# A nanobody against an archaeal AsnC/Lrp ligand-binding domain

The starting design is a 124-residue nanobody that sits across a helix and a neighbouring strand of its target, an archaeal AsnC/Lrp transcription regulator ligand-binding domain protein. Every structure and outcome here is a prediction, with no binding measurements behind it.

Target sequence: MRRGLDVFVGVVSDEKAPTAEVAARIMQVKGVERVYELTGNFDIMVQASSDSASALNGVIENIRACEGVVSSTTYLVLEAHENR

Starting nanobody: QVQLQESGGGLVQAGGSLRLSCAASGRTSSIHAMGWFRQAPGKEREFVATVLLKYGLTVYADFVKGRFTLSRDNAKNMVYLQMNSLKPEDTAVYYCGAINRVILSTDPEPYDYWGQGTQVTVSS

In silico complex, binder last:
Amino acid sequence: MRRGLDVFVGVVSDEKAPTAEVAARIMQVKGVERVYELTGNFDIMVQASSDSASALNGVIENIRACEGVVSSTTYLVLEAHENR
Amino acid sequence: QVQLQESGGGLVQAGGSLRLSCAASGRTSSIHAMGWFRQAPGKEREFVATVLLKYGLTVYADFVKGRFTLSRDNAKNMVYLQMNSLKPEDTAVYYCGAINRVILSTDPEPYDYWGQGTQVTVSS
């Protein structure tokens, strides 16, 4: 049985905090799979997943609670298409 | 195109409770997320709570988690903020915002519509 919900979370980080340090803190959050430092409107993009919507709320809240995270925007993955 | 109307604010003693409501009207089929922000005098607008209406995915600001509960009535295009254990620091104008896209954001910039705000005053 495939289960779980996938999200990408765009993070705006505090200008006074080194982005790599914020990314490292986010890597410690349960449910976070990958963290990318980006150019553009977000400083960090987080790939995360969880078993349910309620558990995913917790993952998103824990990302936002990391020191240096100013705001977050979450994109729910509805369908994934992969080359194989 | 979309109008948001907040209600339920008022004066309450510390430790008390209030329930805020936000009703969306107009072209409401375009609204996918709704949330609450607050602004005290001289301060920036601060994220409180938000929800993706269809999916129920909800995020709270760290400082209000456990005291406030966001709920929704999708049939009526309404969201509610149950505010318990209120503190003087919660005194602010509370704004309802709405997003036309299927995203969940704690930043005010993506919000396309805002209500006029409702005053919450918590006395010690």

Numbering runs sequentially along each chain, not by an antibody scheme. The nanobody's CDR2 and nearby framework cover the target's helix from Leu56 to Ala65, while CDR3 follows the target's strand from Ser71 to Tyr75. All mutations are in the nanobody, and each mutant is built from and compared with the best design so far, the incumbent.

## CDR2 and the backbone of CDR3

The first mutant changes tyrosine 55 to phenylalanine, valine 59 to isoleucine and serine 105 to tyrosine. Tyr55 rests against the target's Leu76 and Leu78, Val59 against its Ile60, and Ser105 hydrogen-bonds to its Thr73. By the model, this mutant is far less likely to bind, and it has no reliable placement. A large ring may not fit where the serine sits, but the three mutations cannot be judged separately.

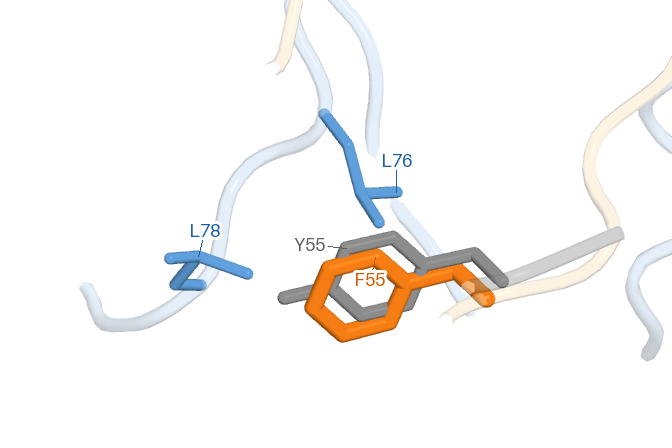
Tyrosine 55 to phenylalanine near the target's Leu76 and Leu78, with the old side chain gray, the new one orange and target residues blue. Dashes in these pictures mark polar contacts in a single prediction; only those that persist from model to model count as bonds in the text.

Next comes leucine 104 to proline. Leu104 makes a backbone-to-backbone hydrogen bond with the target's Thr74. The predicted chance of binding falls sharply, and no dependable pose emerges. Proline lacks an amide hydrogen and restricts the backbone, so it probably disrupts the pairing with the target's strand.

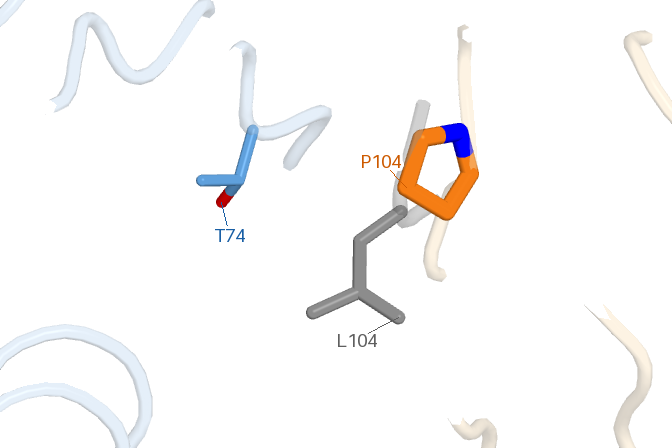
Leucine 104 to proline, overlaid on the earlier pose beside the target's Thr74.

## CDR3 between Arg64 and Ser72

Threonine 106 to aspartate alters a residue that touches and hydrogen-bonds to the target's Arg64 and also bonds to the backbone of its Ser72. The model finds this mutant more likely to bind, so it becomes the incumbent. Asp106 keeps the backbone bonds, forms a salt bridge with Arg64, and adds a hydrogen bond to Ser72 and contact with the target's Ser71. The nanobody's Tyr60 and Ser105 also gain hydrogen bonds, to Arg64 and the Ser72 backbone respectively, though its Tyr55 leaves the target's Leu78. A short, negative side chain seems well suited to lying between an arginine and a serine.

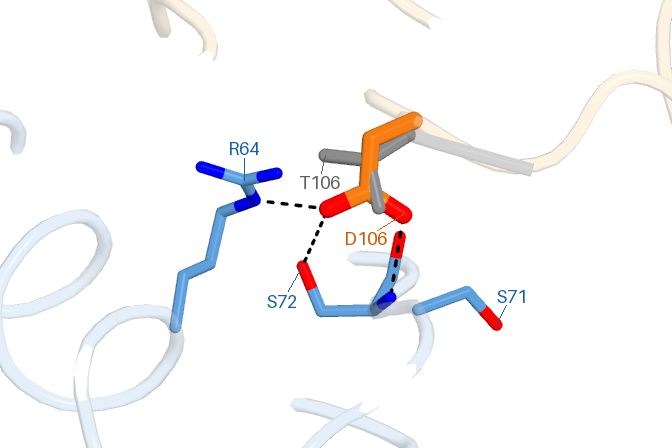
Threonine 106 to aspartate with the target's Arg64, Ser71 and Ser72.

The same position then goes from aspartate 106 to tyrosine, replacing the residue that links the target's Arg64, Ser71 and Ser72. Binding becomes far less likely in the model. The nanobody shifts, and Tyr106 lies against the target's Thr73, hydrogen-bonding to the backbone of its Thr74. Some contacts appear elsewhere and others vanish, including that of the nanobody's Phe47 with Arg64. The ring cannot form a salt bridge and is probably too bulky for the original site.

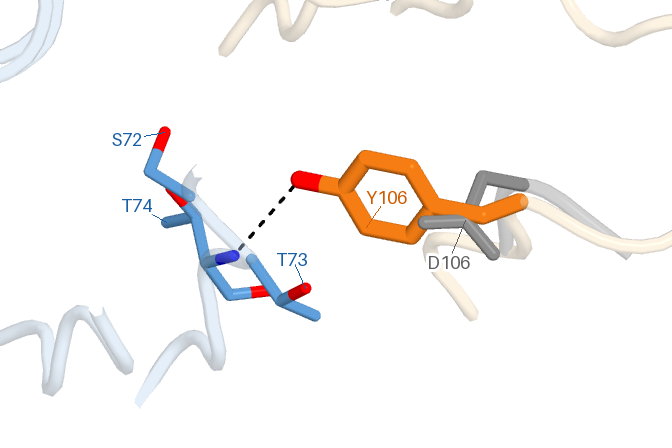
Aspartate 106 to tyrosine, with the old binder overlaid on the new pose near the target's Ser72, Thr73 and Thr74.

## Positions in and around the contact loops

Lysine 54 to glycine changes a CDR2 residue with no lasting contact with the target. The mutant is more likely to bind, by the model, and takes over as incumbent. Gly54 makes no regular contact either, so the gain has no direct explanation. Glycine might let the loop turn more comfortably.

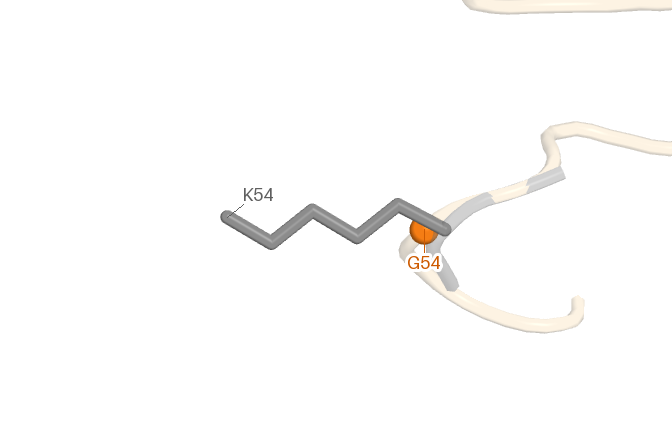
Lysine 54 to glycine, with no target residue close enough to draw.

Now leucine 57 to tyrosine, serine 105 to asparagine and aspartate 106 to methionine are combined. In the incumbent, Leu57 touches the target's Ala53 and Leu56, Ser105 bonds to its Ser72 backbone and Thr73, and Asp106 pairs with its Arg64. The model rates binding as much less likely and cannot settle on a pose. Methionine cannot supply the salt bridge, which is one plausible cause, though the other mutations may contribute.

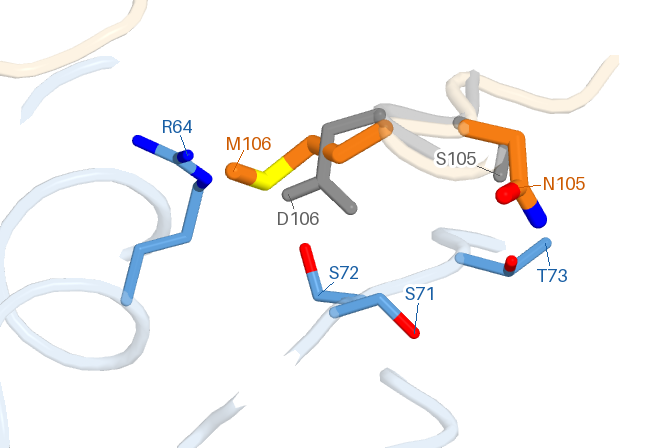
Aspartate 106 to methionine and serine 105 to asparagine, overlaid on the earlier pose by the target's Arg64, Ser71, Ser72 and Thr73.

Isoleucine 99 to leucine swaps isomers at a CDR3 position that makes no consistent contact with the target. The modelled likelihood of binding drops steeply. Leu99 also stays clear of the target, but the nanobody's Leu57 loses the target's Ala53, and its Ser105 and Asp107 lose hydrogen bonds to the target's Ser72 backbone and Ser71. This suggests that isoleucine's branching helps hold the loops in position.

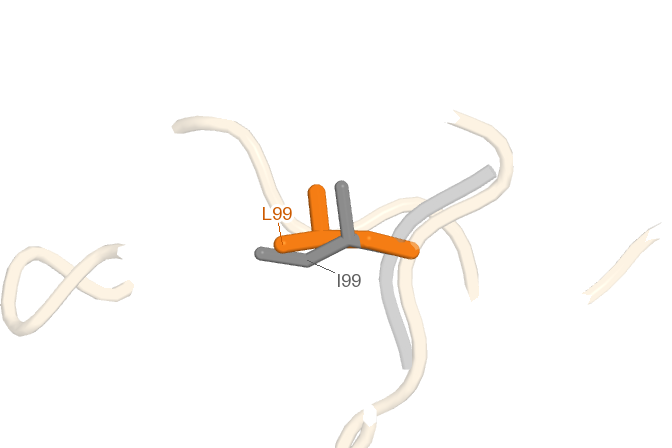
Isoleucine 99 to leucine, with no target residue within drawing range.

Back in CDR2, the mutations are tyrosine 55 to methionine, threonine 58 to alanine and valine 59 to lysine. Tyr55 leans on the target's Leu76, the Thr58 backbone bonds to its Asn57, and Val59 meets its Ile60. This combination is predicted to be far less likely to bind, with no trustworthy pose. Putting a charge against the greasy Ile60 could be costly, although the lysine is never tested alone.

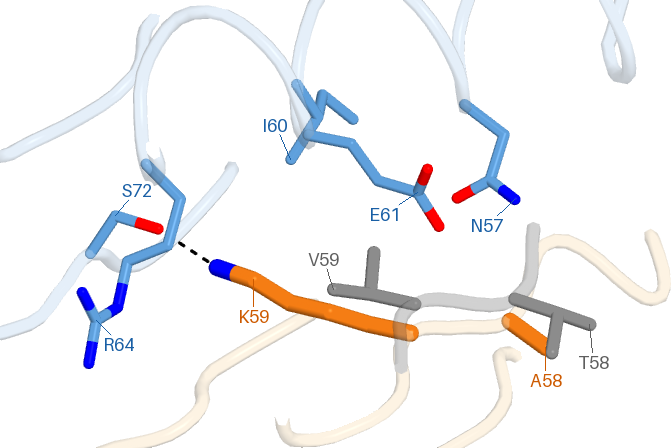
Valine 59 to lysine and threonine 58 to alanine, with the target's Asn57, Ile60, Glu61 and Arg64.

Another mutant carries threonine 58 to valine, arginine 101 to glutamate and proline 110 to isoleucine. Of the old residues, only Thr58 consistently engages the target, through its backbone bond to Asn57. The model favors binding more than before, and all three mutations pass into the incumbent. Val58 keeps that bond, Glu101 stays off the target, and Ile110 just grazes the target's Thr73. Meanwhile, the nanobody's Leu57 loses the target's Ala53, and its Asp107 no longer hydrogen-bonds to the target's Ser71. These contacts do not explain the gain, and no single mutation can take the credit.

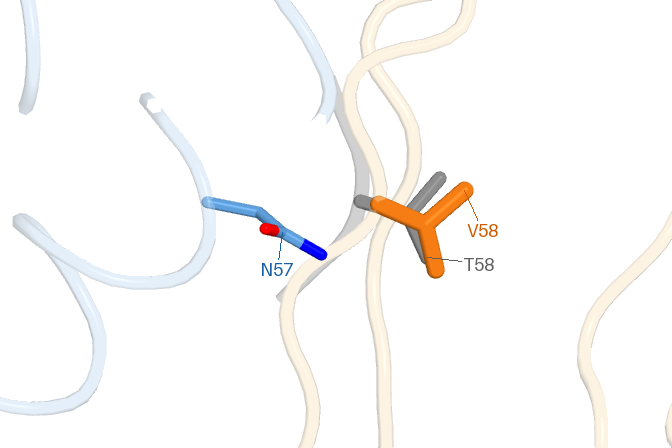
Threonine 58 to valine beside the target's Asn57.

Alanine 33 to glycine is then tried with two reversions, valine 58 to threonine and aspartate 106 to threonine. Ala33, in CDR1, has no regular target contact, while Val58 bonds to the target's Asn57 and Asp106 to its Arg64 and Ser72. The result is a design far less likely to bind, by the model. Gly33 remains out of contact, Thr58 keeps the backbone bond, and the nanobody's Leu57 trades the target's Asn57 for Ala53. Thr106 retains its bonds to the Ser72 backbone but lacks the salt bridge. That loss probably contributes, given aspartate's earlier advantage over threonine on its own.

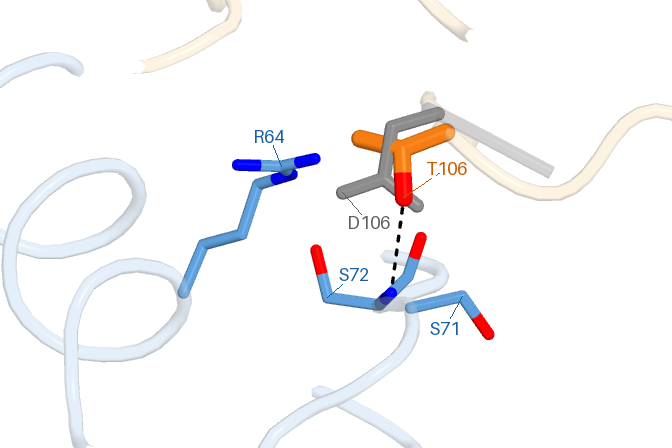
Aspartate 106 to threonine with the target's Arg64, Ser71 and Ser72.

## The target's strand and the flanking CDR2 contacts

Leucine 104 to tyrosine, serine 105 to threonine and aspartate 107 to serine all lie along the target's strand. The old residues meet its Thr74, its Ser72 and Thr73, and its Ser71, respectively. Predicted binding is much less likely, and the model finds no convincing arrangement. Extra bulk at 104 and 105 might crowd the paired backbones, but the cause is not isolated.

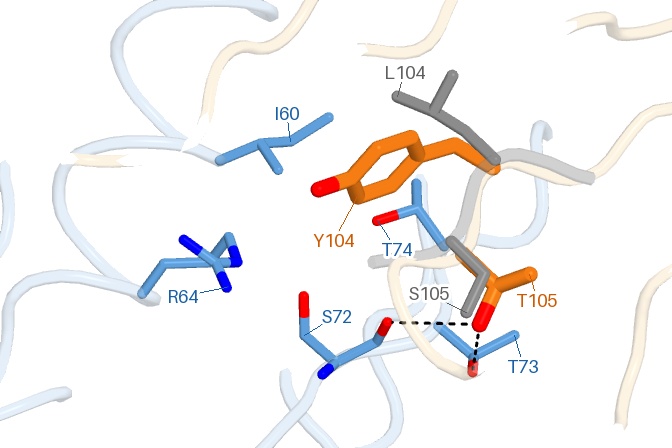
Leucine 104 to tyrosine and serine 105 to threonine, with the target's Ile60, Arg64, Ser72, Thr73 and Thr74.

Leucine 104 to threonine, on its own, revisits the residue whose backbone pairs with the target's Thr74. The model considers this mutant less likely to bind, though the setback is milder than with proline. The backbone bond survives, so the contacts do not account for the decline. Leucine's larger nonpolar side chain may support the loop or shield that bond from water.

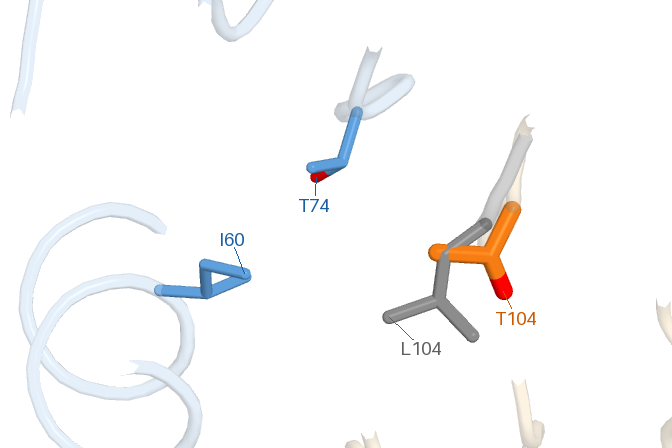
Leucine 104 to threonine near the target's Ile60 and Thr74.

The following mutant has valine 58 to tyrosine, aspartate 106 to valine and aspartate 107 to glycine. Val58 bonds to the target's Asn57, Asp106 bridges its Arg64 and Ser72, and Asp107 touches its Ser71. The chance of binding, as modelled, is far lower, and the pose is uncertain. Valine removes the charge at 106 and glycine may loosen the loop, while the tyrosine's share is unknown.

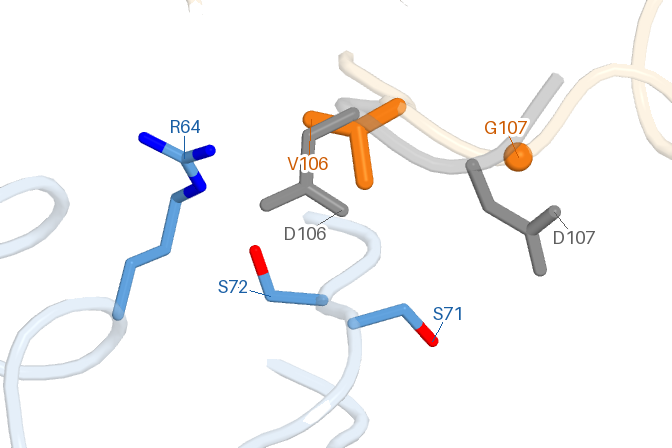
Aspartate 106 to valine and aspartate 107 to glycine, with the target's Arg64, Ser71 and Ser72.

Aspartate 107 to tyrosine is a single mutation at the residue resting against the target's Ser71. By the model, it leaves the nanobody far less likely to bind. Tyr107 still touches Ser71, so no lost contact explains this. Aspartate's small size or charge may matter to the loop's shape.

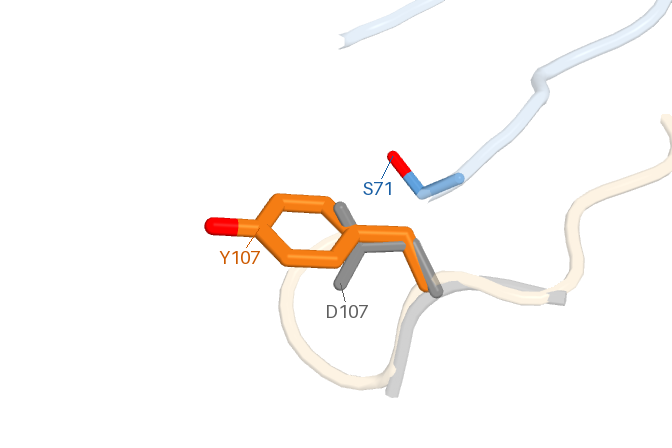
Aspartate 107 to tyrosine beside the target's Ser71.

Leucine 52 to methionine is combined with valine 58 to asparagine and leucine 104 to lysine. Leu52 touches the target's Leu76, while Val58 and Leu104 make backbone bonds to its Asn57 and Thr74. The model puts binding at much longer odds and offers no firm pose. Lysine at 104 may be unwelcome, consistent with the threonine result, but either CDR2 mutation could also be responsible.

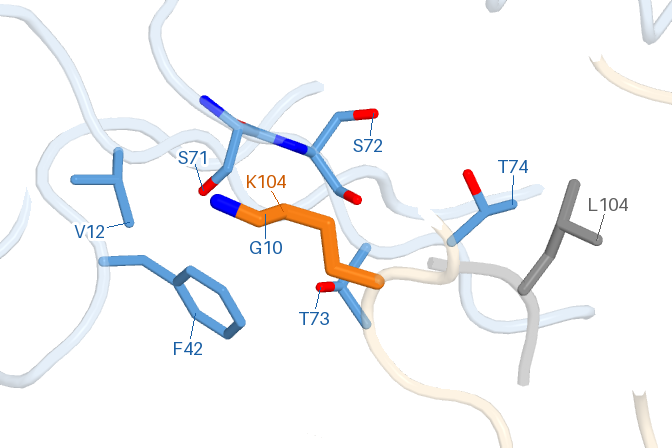
Leucine 104 to lysine, overlaid on the earlier pose among target residues including Phe42, Ser72, Thr73 and Thr74.

Tyrosine 55 to methionine, leucine 104 to phenylalanine and aspartate 106 to glutamate replace residues that meet the target's Leu76, Thr74 and Arg64, respectively. This mutant is far less likely to bind in the prediction, which cannot place it securely. Glutamate keeps the charge but may be too long to engage the target's Arg64 and Ser72 together. With two other mutations present, that remains a guess.

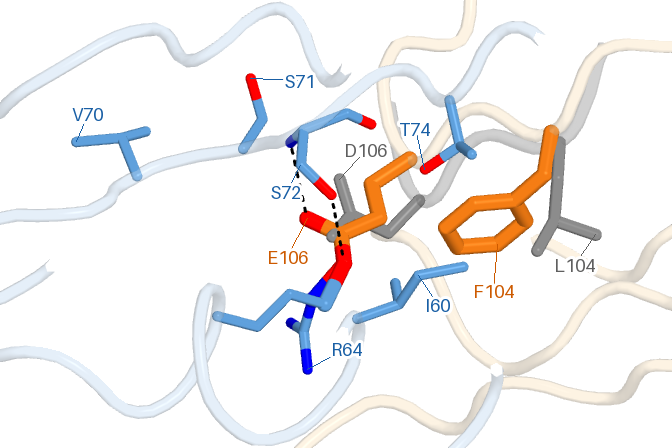
Aspartate 106 to glutamate and leucine 104 to phenylalanine, with target residues including Ile60, Arg64, Ser72 and Thr74.

Valine 58 to threonine and aspartate 106 to threonine appear again, now with serine 105 to alanine. The old residues bond to the target's Asn57, its Arg64 and Ser72, and its Ser72 and Thr73, respectively. The model judges binding far less likely and yields no reliable complex. Losing the serine hydroxyl along with the aspartate's charge plausibly undermines the polar contacts with the strand.

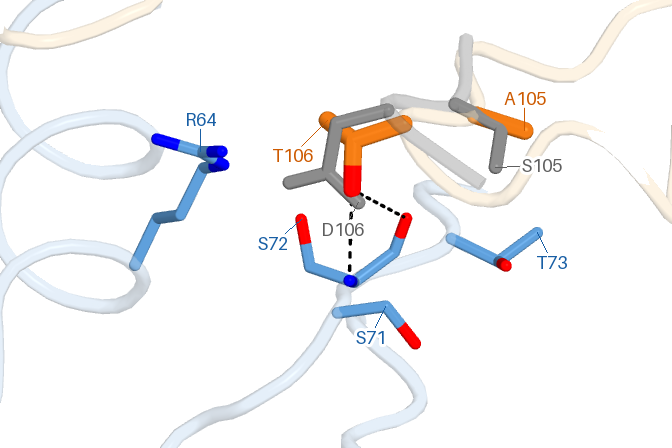
Aspartate 106 to threonine and serine 105 to alanine, with the target's Arg64, Ser71, Ser72 and Thr73.

## The whole interface

The best design overall carries lysine 54 to glycine, threonine 58 to valine, arginine 101 to glutamate, threonine 106 to aspartate and proline 110 to isoleucine. By the model, it is far more likely to bind than the starting nanobody, and its interface is predicted with confidence.

Final nanobody: QVQLQESGGGLVQAGGSLRLSCAASGRTSSIHAMGWFRQAPGKEREFVATVLLGYGLVVYADFVKGRFTLSRDNAKNMVYLQMNSLKPEDTAVYYCGAINEVILSDDPEIYDYWGQGTQVTVSS

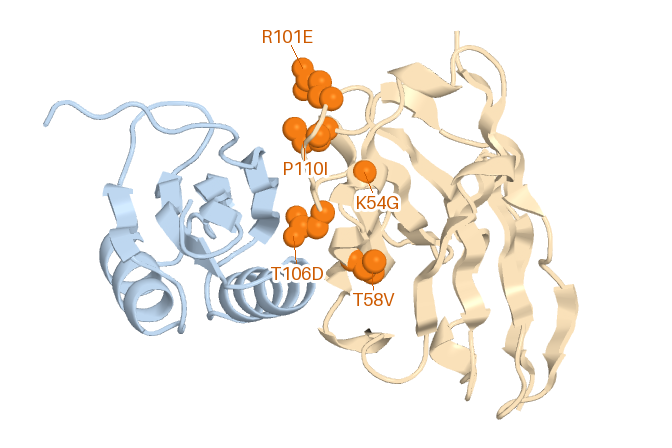
The final complex, with the target pale blue, the nanobody pale orange and side chains that differ from the start shown as orange spheres.

The predictions favor a CDR3 that pairs with the target's strand through the backbones of residues 104 and 106. The clearest side-chain preference is aspartate at 106, reaching the target's Arg64 and Ser72. Around it, they favor leucine at 104 and aspartate at 107. Serine at 105 appears to suit the target's Thr73, though it is only ever changed alongside other residues.

On the CDR2 side, the favored design offers nonpolar or aromatic side chains: Leu52 and Tyr55 for the target's Leu76, Leu57 for its Leu56, and Val59 for its Ile60. The nanobody's Val58 and Tyr60 add backbone bonds to the target's Asn57 and Glu61. Support for these positions comes only from modelled contacts and combined mutations.

Away from direct contact, the predictions prefer glycine to lysine at 54 and isoleucine to leucine at 99. They argue against proline or threonine at 104, bulky rings at 106 or 107, and giving up the negative charge that faces the target's Arg64.